Scientist: The target is a carboxypeptidase regulatory-like domain-containing protein from Lacipirellula parvula.

Target sequence: MLEALAAADGIMQQVSQRLRLAHLLILSSALAGCGPAGPTKYPVQGQVTFKGEPIVKGTMTLIPDSPAGRTATAPIADGKYSAELTEGSWTVNVQAVRETGPVIPALGEAPREQFIPAKYNRESTLKISVPSDEPEHNFALEP

Starting minibinder: MSEEELKFIIQILRFFLQELALAQSYEDVKKVLDHAVRVVRKNMSKEQRREFLKLFRKQMAGVDDEKIIEMMQEMMREIMKD

Computed backbone of the complex, before any changes:
Amino acid sequence: MLEALAAADGIMQQVSQRLRLAHLLILSSALAGCGPAGPTKYPVQGQVTFKGEPIVKGTMTLIPDSPAGRTATAPIADGKYSAELTEGSWTVNVQAVRETGPVIPALGEAPREQFIPAKYNRESTLKISVPSDEPEHNFALEP
Amino acid sequence: MSEEELKFIIQILRFFLQELALAQSYEDVKKVLDHAVRVVRKNMSKEQRREFLKLFRKQMAGVDDEKIIEMMQEMMREIMKD
Repeated sequence: MLEALAAADGIMQQVSQRLRLAHLLILSSALAGCGPAGPTKYPVQGQVTFKGEPIVKGTMTLIPDSPAGRTATAPIADGKYSAELTEGSWTVNVQAVRETGPVIPALGEAPREQFIPAKYNRESTLKISVPSDEPEHNFALEP
Repeated sequence: MSEEELKFIIQILRFFLQELALAQSYEDVKKVLDHAVRVVRKNMSKEQRREFLKLFRKQMAGVDDEKIIEMMQEMMREIMKD
């Protein structure tokens, strides 16, 4: 029982860090609405797997390597994603959830946890460069 | 408090801590905390709510984001409301 709470010790530090990053995203989006015409955006799309299986539900966060750019997000659904990115190099963060137990009656929902290793999100070196001649940008993630 | 009651409180707490870990915006945090208010008020006695909040505060002790702290305080007030 107490071991379960101790194992969760680091979660709130991660939440705080991620929410600060999300806070910056919100502020950037508000500023973007002020321009007359936006920069050219290039469509990107592809597939994401983990251990060879499509990621059923997740989120791709695209962080521009240029300090002037704004972070983008795209949902991952049934192993597929699409986004529109301005020209440049982008670092790709992948997060995904899976159910870890049966439905909890009081919640009517099953518990979930994030299962993508830190090397594909917090510590990611995954990249997309746009514009690109590649028809798809695929990511095959491993444990 | 019984061991079964404590297991239930921890189960619910862990669920919402994990949901907070998945939040990507302040709006997401608000939705998760509002959901926690509804679940806790519906399923816990006042004694159980006090224990839930005690454990929740302990898990959130390292948070320094003022907006998140404000939302957490509002959640705690709503949970203990008659």

How does the binder sit?

Colleague: All structures and outcomes here are computed, not measured. The binder's first helix runs along the target's N-terminal helix, with binder I12, F15 and F16 gathered around target L107. Binder E19 pairs with target R112, and the backbone of binder residues 21 to 23 hydrogen-bonds to target R18.

Scientist: The first round is E19Y/L22R, in helix 1. What happens?

Colleague: It is far inferior by the score. E19 paired with target R112, and L22 lay against target V97 and Q114. The variant has no reliable placement, perhaps because it removes an acid and adds a positive charge near target arginines.

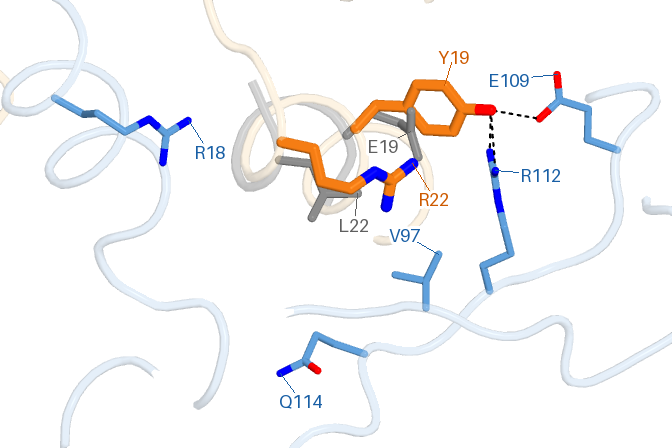
E19Y/L22R near target R18, V97 and R112, with old side chains gray, new ones orange and target residues blue. Each close-up shows one of several predicted models, with close polar atoms joined by dashes; a bond that most other predictions lack is treated as absent in the text.

Scientist: And F15M/L55Q, in helices 1 and 3?

Colleague: That underperforms badly in silico. F15 rested on target L107, E109 and P111, and L55 on target L5. No dependable pose remains, and losing either the ring or the greasy leucine could be responsible.

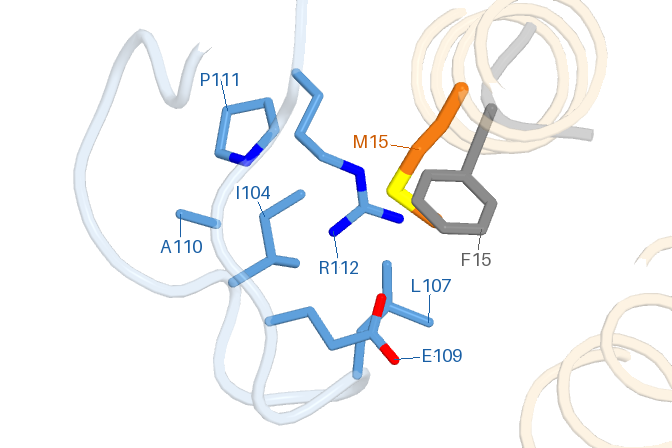
F15M near target L107, E109 and P111.

Scientist: What about A23L/Y26F, around the first loop?

Colleague: It is predicted to be very harmful. A23's backbone bonded to target R18, and Y26 touched target H23 and I26. Leucine may crowd the turn, or the tyrosine hydroxyl may matter; the pose is too uncertain to say.

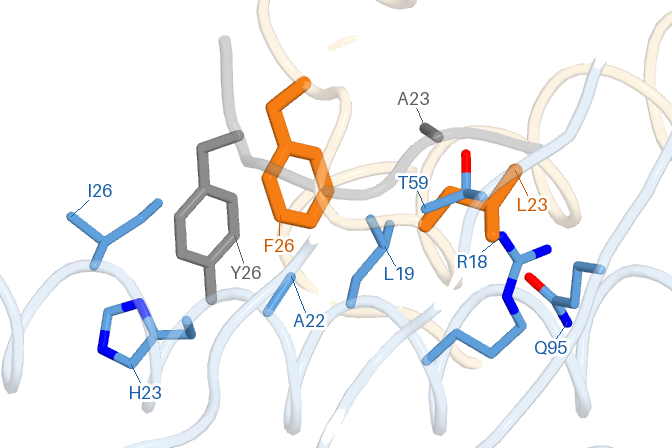
A23L/Y26F laid onto the parent's pose, near target R18, H23 and I26.

Scientist: How does Q18T/A21W, in helix 1, fare?

Colleague: It outperforms the starting design in silico and becomes the parent, the design later substitutions build on. Q18 only grazed the target, whereas T18 nestles against target V97, R112 and E113 and bonds to R112's backbone. W21 keeps the bond to target R18 and adds packing on target I11, Q14, Q95 and Q114, plausibly filling space alanine left empty.

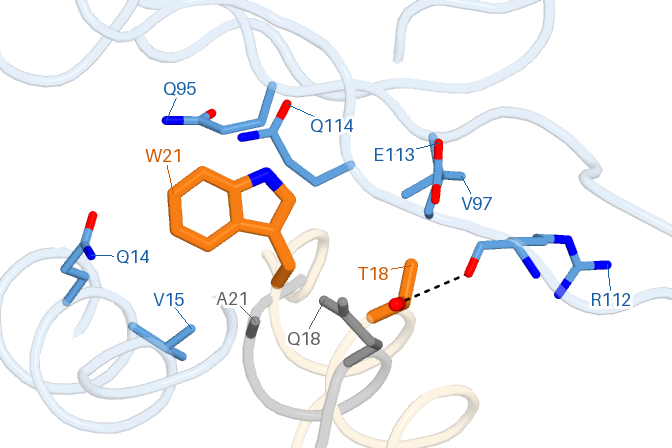
Q18T/A21W among target Q14, Q95, V97 and R112.

Scientist: Then Q24E/G62D, in the first loop and helix 3?

Colleague: The pair is inferior by the score. Q24 hydrogen-bonded to target T59 and touched T73; E24 scarcely reaches T59. D62 finds no lasting partner, and the binder shifts. The new charges may be poorly compensated.

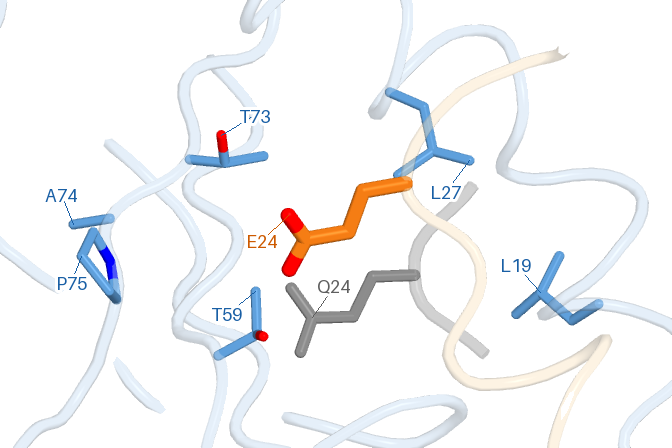
Q24E near target T59 and T73.

Scientist: What does E3M/E19P/L55I do?

Colleague: It is predicted to do serious harm. P19 loses the salt bridges to target K57 and R112, and proline may also distort helix 1. I55 loosens contact with target L5, while position 3 hardly engaged to begin with.

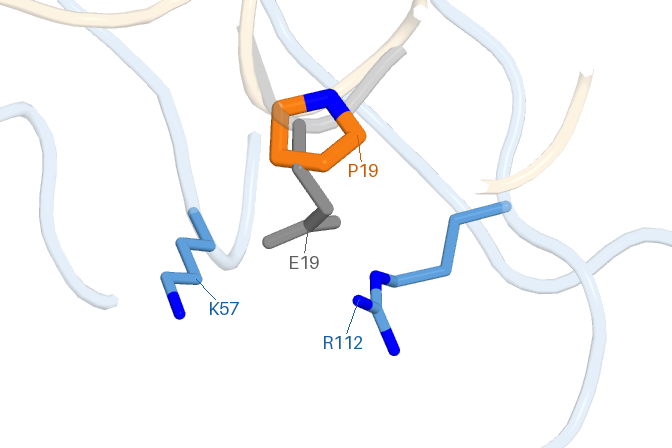
E19P near target K57 and R112.

Scientist: And I10L/L22I/V63I?

Colleague: This one is superior by the score and is carried forward. In helix 1, L10 keeps target L5 but leaves M1, and I22 retains target K57, Q95, A96 and V97 and the backbone bond to T59. Loop residue 63 moves from target M12 to L19. A better hydrophobic fit is plausible, but no single substitution can be credited.

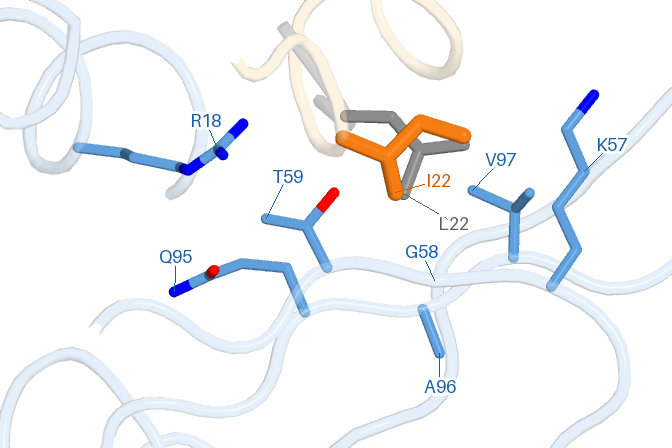
L22I against target K57, T59, Q95 and V97.

Scientist: What comes of L10V/F15M, both in helix 1?

Colleague: It falls far below the parent by the score, with no trustworthy pose. L10 touched target L5, and F15 covered target L107, E109 and R112. Both F15M variants have fared poorly, suggesting a role for the flat ring, though neither isolates it.

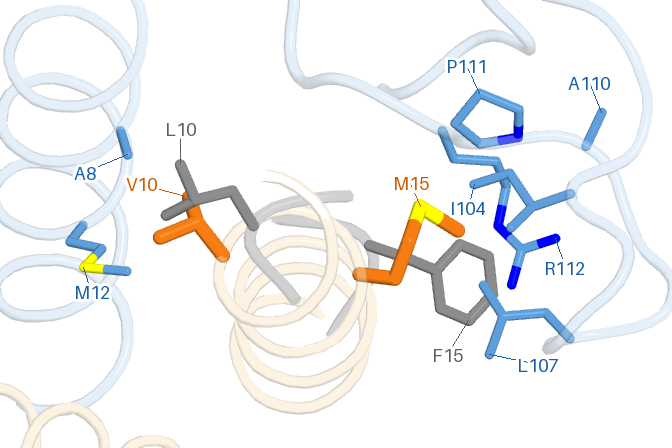
L10V/F15M near target A8, L107 and R112.

Scientist: Q24S/H35K, in the first loop and helix 2?

Colleague: That is predicted to be helpful, giving a new parent. S24 trades glutamine's hydrogen bond to target T59 for a backbone bond to T73. H35 merely brushed target L107; K35 bonds to its backbone and forms a salt bridge with target E109, so lysine's reach and charge seem to suit this loop.

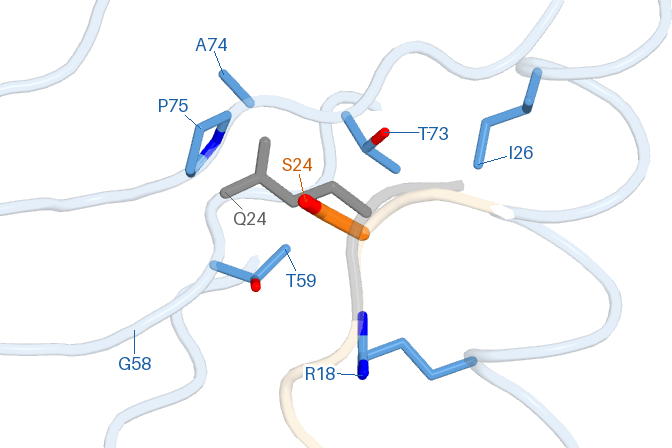
Q24S beside target T59, T73 and P75.

Scientist: How about K35F/I68K, in helices 2 and 4?

Colleague: It underperforms in silico. F35 leans on target L107 but can make neither of lysine's polar bonds. K68 gains contact with target L19, apparently too little to compensate.

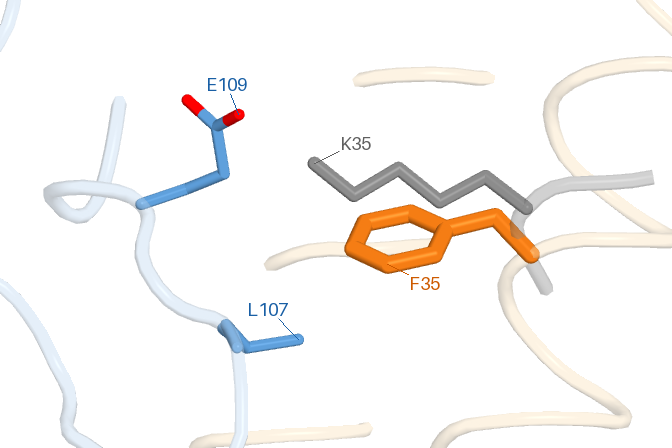
K35F near target L107 and E109.

Scientist: And A23W/N43L/A61Y?

Colleague: By the score it is much inferior, and its placement is unresolved. N43 in helix 2 touched target A106, and A61 in helix 3 had no stable partner. Tryptophan may be too bulky where A23's backbone meets target R18.

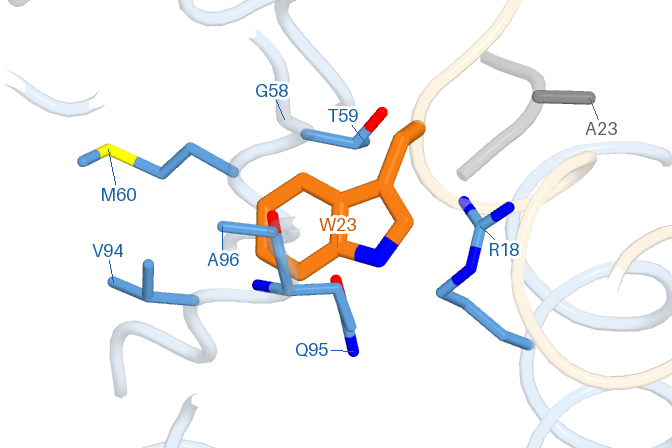
A23W laid onto the parent's pose, near target R18, T59 and Q95.

Scientist: What about I12R/M60F/D64P?

Colleague: It underperforms by a wide margin in silico. Binder R12 barely reaches target L107, which isoleucine packed against; charge probably suits that greasy spot poorly. F60 loses target M12, P64 loses the salt bridge to target R20, and the binder repositions.

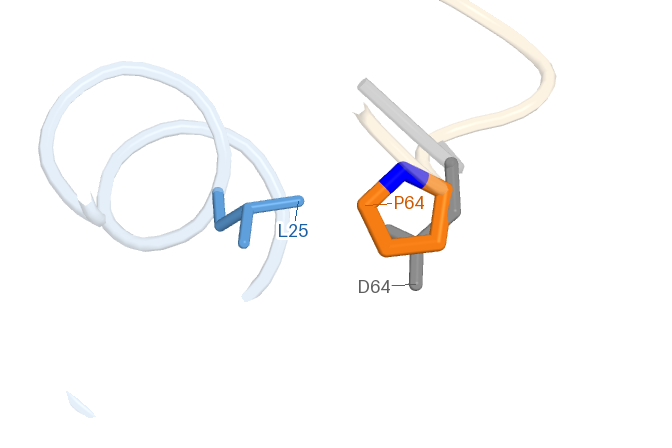
D64P near target L25, with the parent laid onto the new pose.

Scientist: Then A23K/G62A?

Colleague: The prediction is strongly harmful, with no credible pose. G62 had no steady contact, while A23 bonded to target R18. Leucine, tryptophan and lysine at 23 have all accompanied large losses, hinting at limited room.

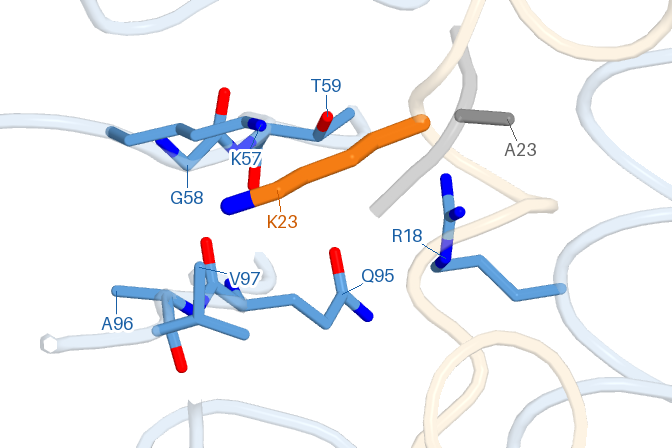
A23K laid onto the parent's pose, near target R18, K57 and T59.

Scientist: How does F15L/E19V compare?

Colleague: It is markedly inferior by the score, and again no placement is convincing. It removes both the ring against target L107 and the acid between target K57 and R112. Aliphatic side chains presumably cannot fill both roles.

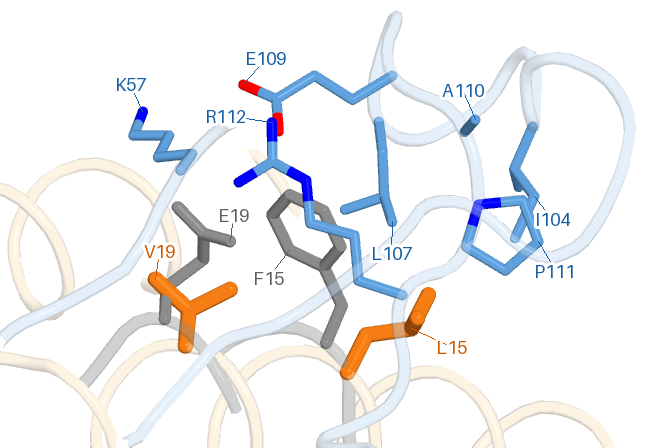
F15L/E19V near target K57, L107 and R112.

Scientist: And W21Y/G62Q?

Colleague: It outperforms the parent in silico and replaces it. Y21 keeps target V15, Q95, Q114 and the R18 bond, giving up I11, A96 and V97 while packing against Q14 and R18. Q62 adds a hydrogen bond to target S16 and a backbone bond to R20, where glycine made none. Either substitution could supply the gain.

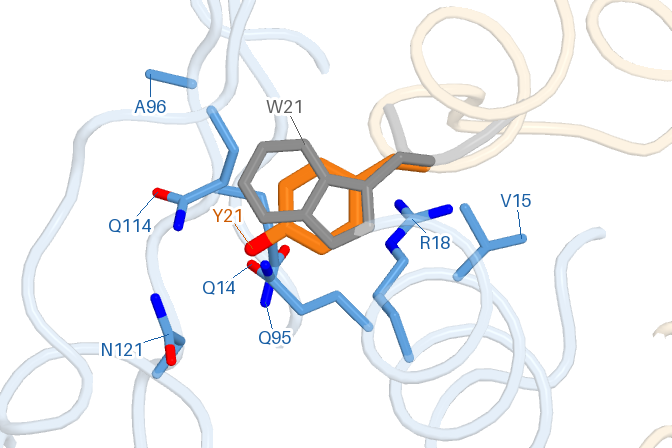
W21Y among target Q14, V15, R18 and Q95.

Scientist: What does Q11L/D64N do?

Colleague: It is predicted to be harmless but brings no clear gain, so the parent stays. Binder L11 touches target I104 as glutamine did, and N64 rests on target R20, which aspartate by now only skimmed.

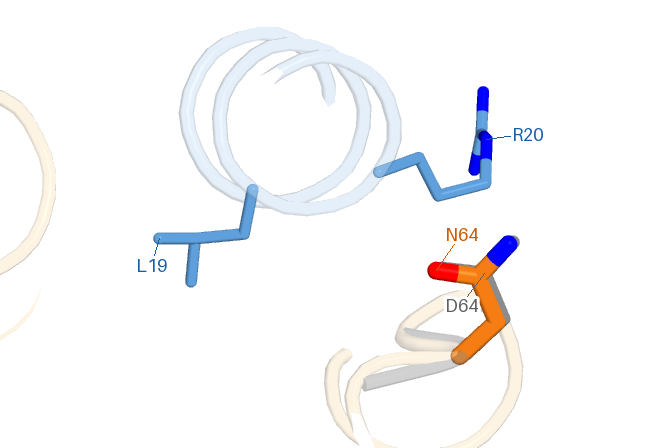
D64N near target L19 and R20.

Scientist: And E19K/S24R/Y26N?

Colleague: It underperforms severely in silico. K19 pairs with target E109, but loses both earlier salt bridges and sits near target R112, probably repelling it. R24 loses target T59 and T73, and N26 loses tyrosine's packing on target L24.

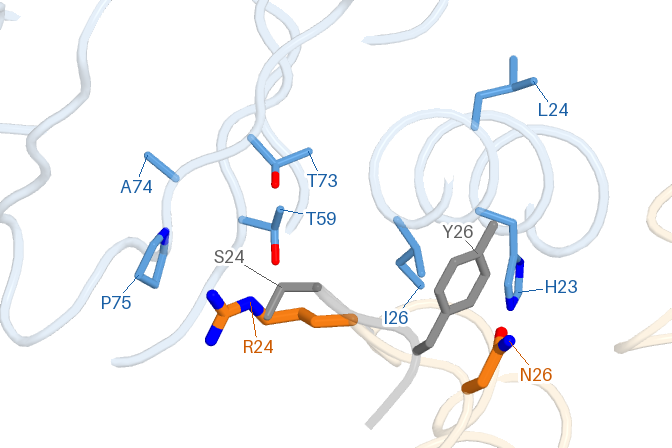
S24R/Y26N near target L24, T59, T73 and P75.

Scientist: Which design is best overall?

Colleague: The W21Y/G62Q parent, far superior to the start by the score, with a confidently predicted interface. Relative to the start it carries I10L/Q18T/A21Y/L22I/Q24S/H35K/G62Q/V63I.

Final sequence: MSEEELKFILQILRFFLTELYIASSYEDVKKVLDKAVRVVRKNMSKEQRREFLKLFRKQMAQIDDEKIIEMMQEMMREIMKD

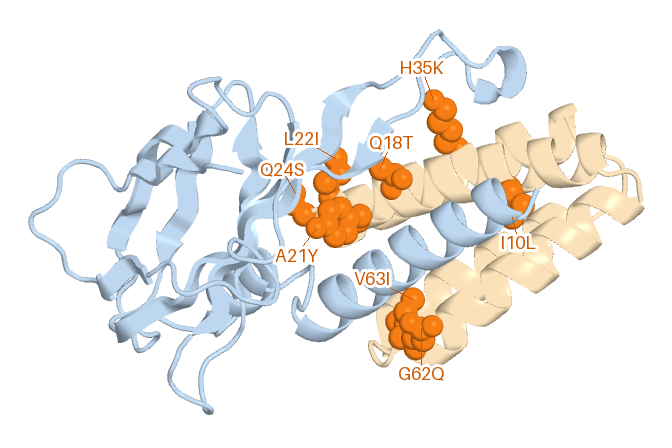
The final complex, with the target pale blue, the binder pale orange and side chains differing from the start as orange spheres.

Scientist: So what does this target want from a binder?

Colleague: Substitutions came in groups, so individual roles are inferred. The predictions favor hydrophobic I12, F15 and F16 around target L107, an acid at 19 between target K57 and R112, and lysine at 35 facing target E109. They also favor threonine at 18 and isoleucine at 22 against target V97, an aromatic at 21 near target R18 and Q95, small residues at 23 and 24, and glutamine at 62 reaching target S16. Positions 11 and 64 appear more tolerant. The predictions argue against replacing F15 or E19, enlarging A23, or putting charge at 12, 22 or 24.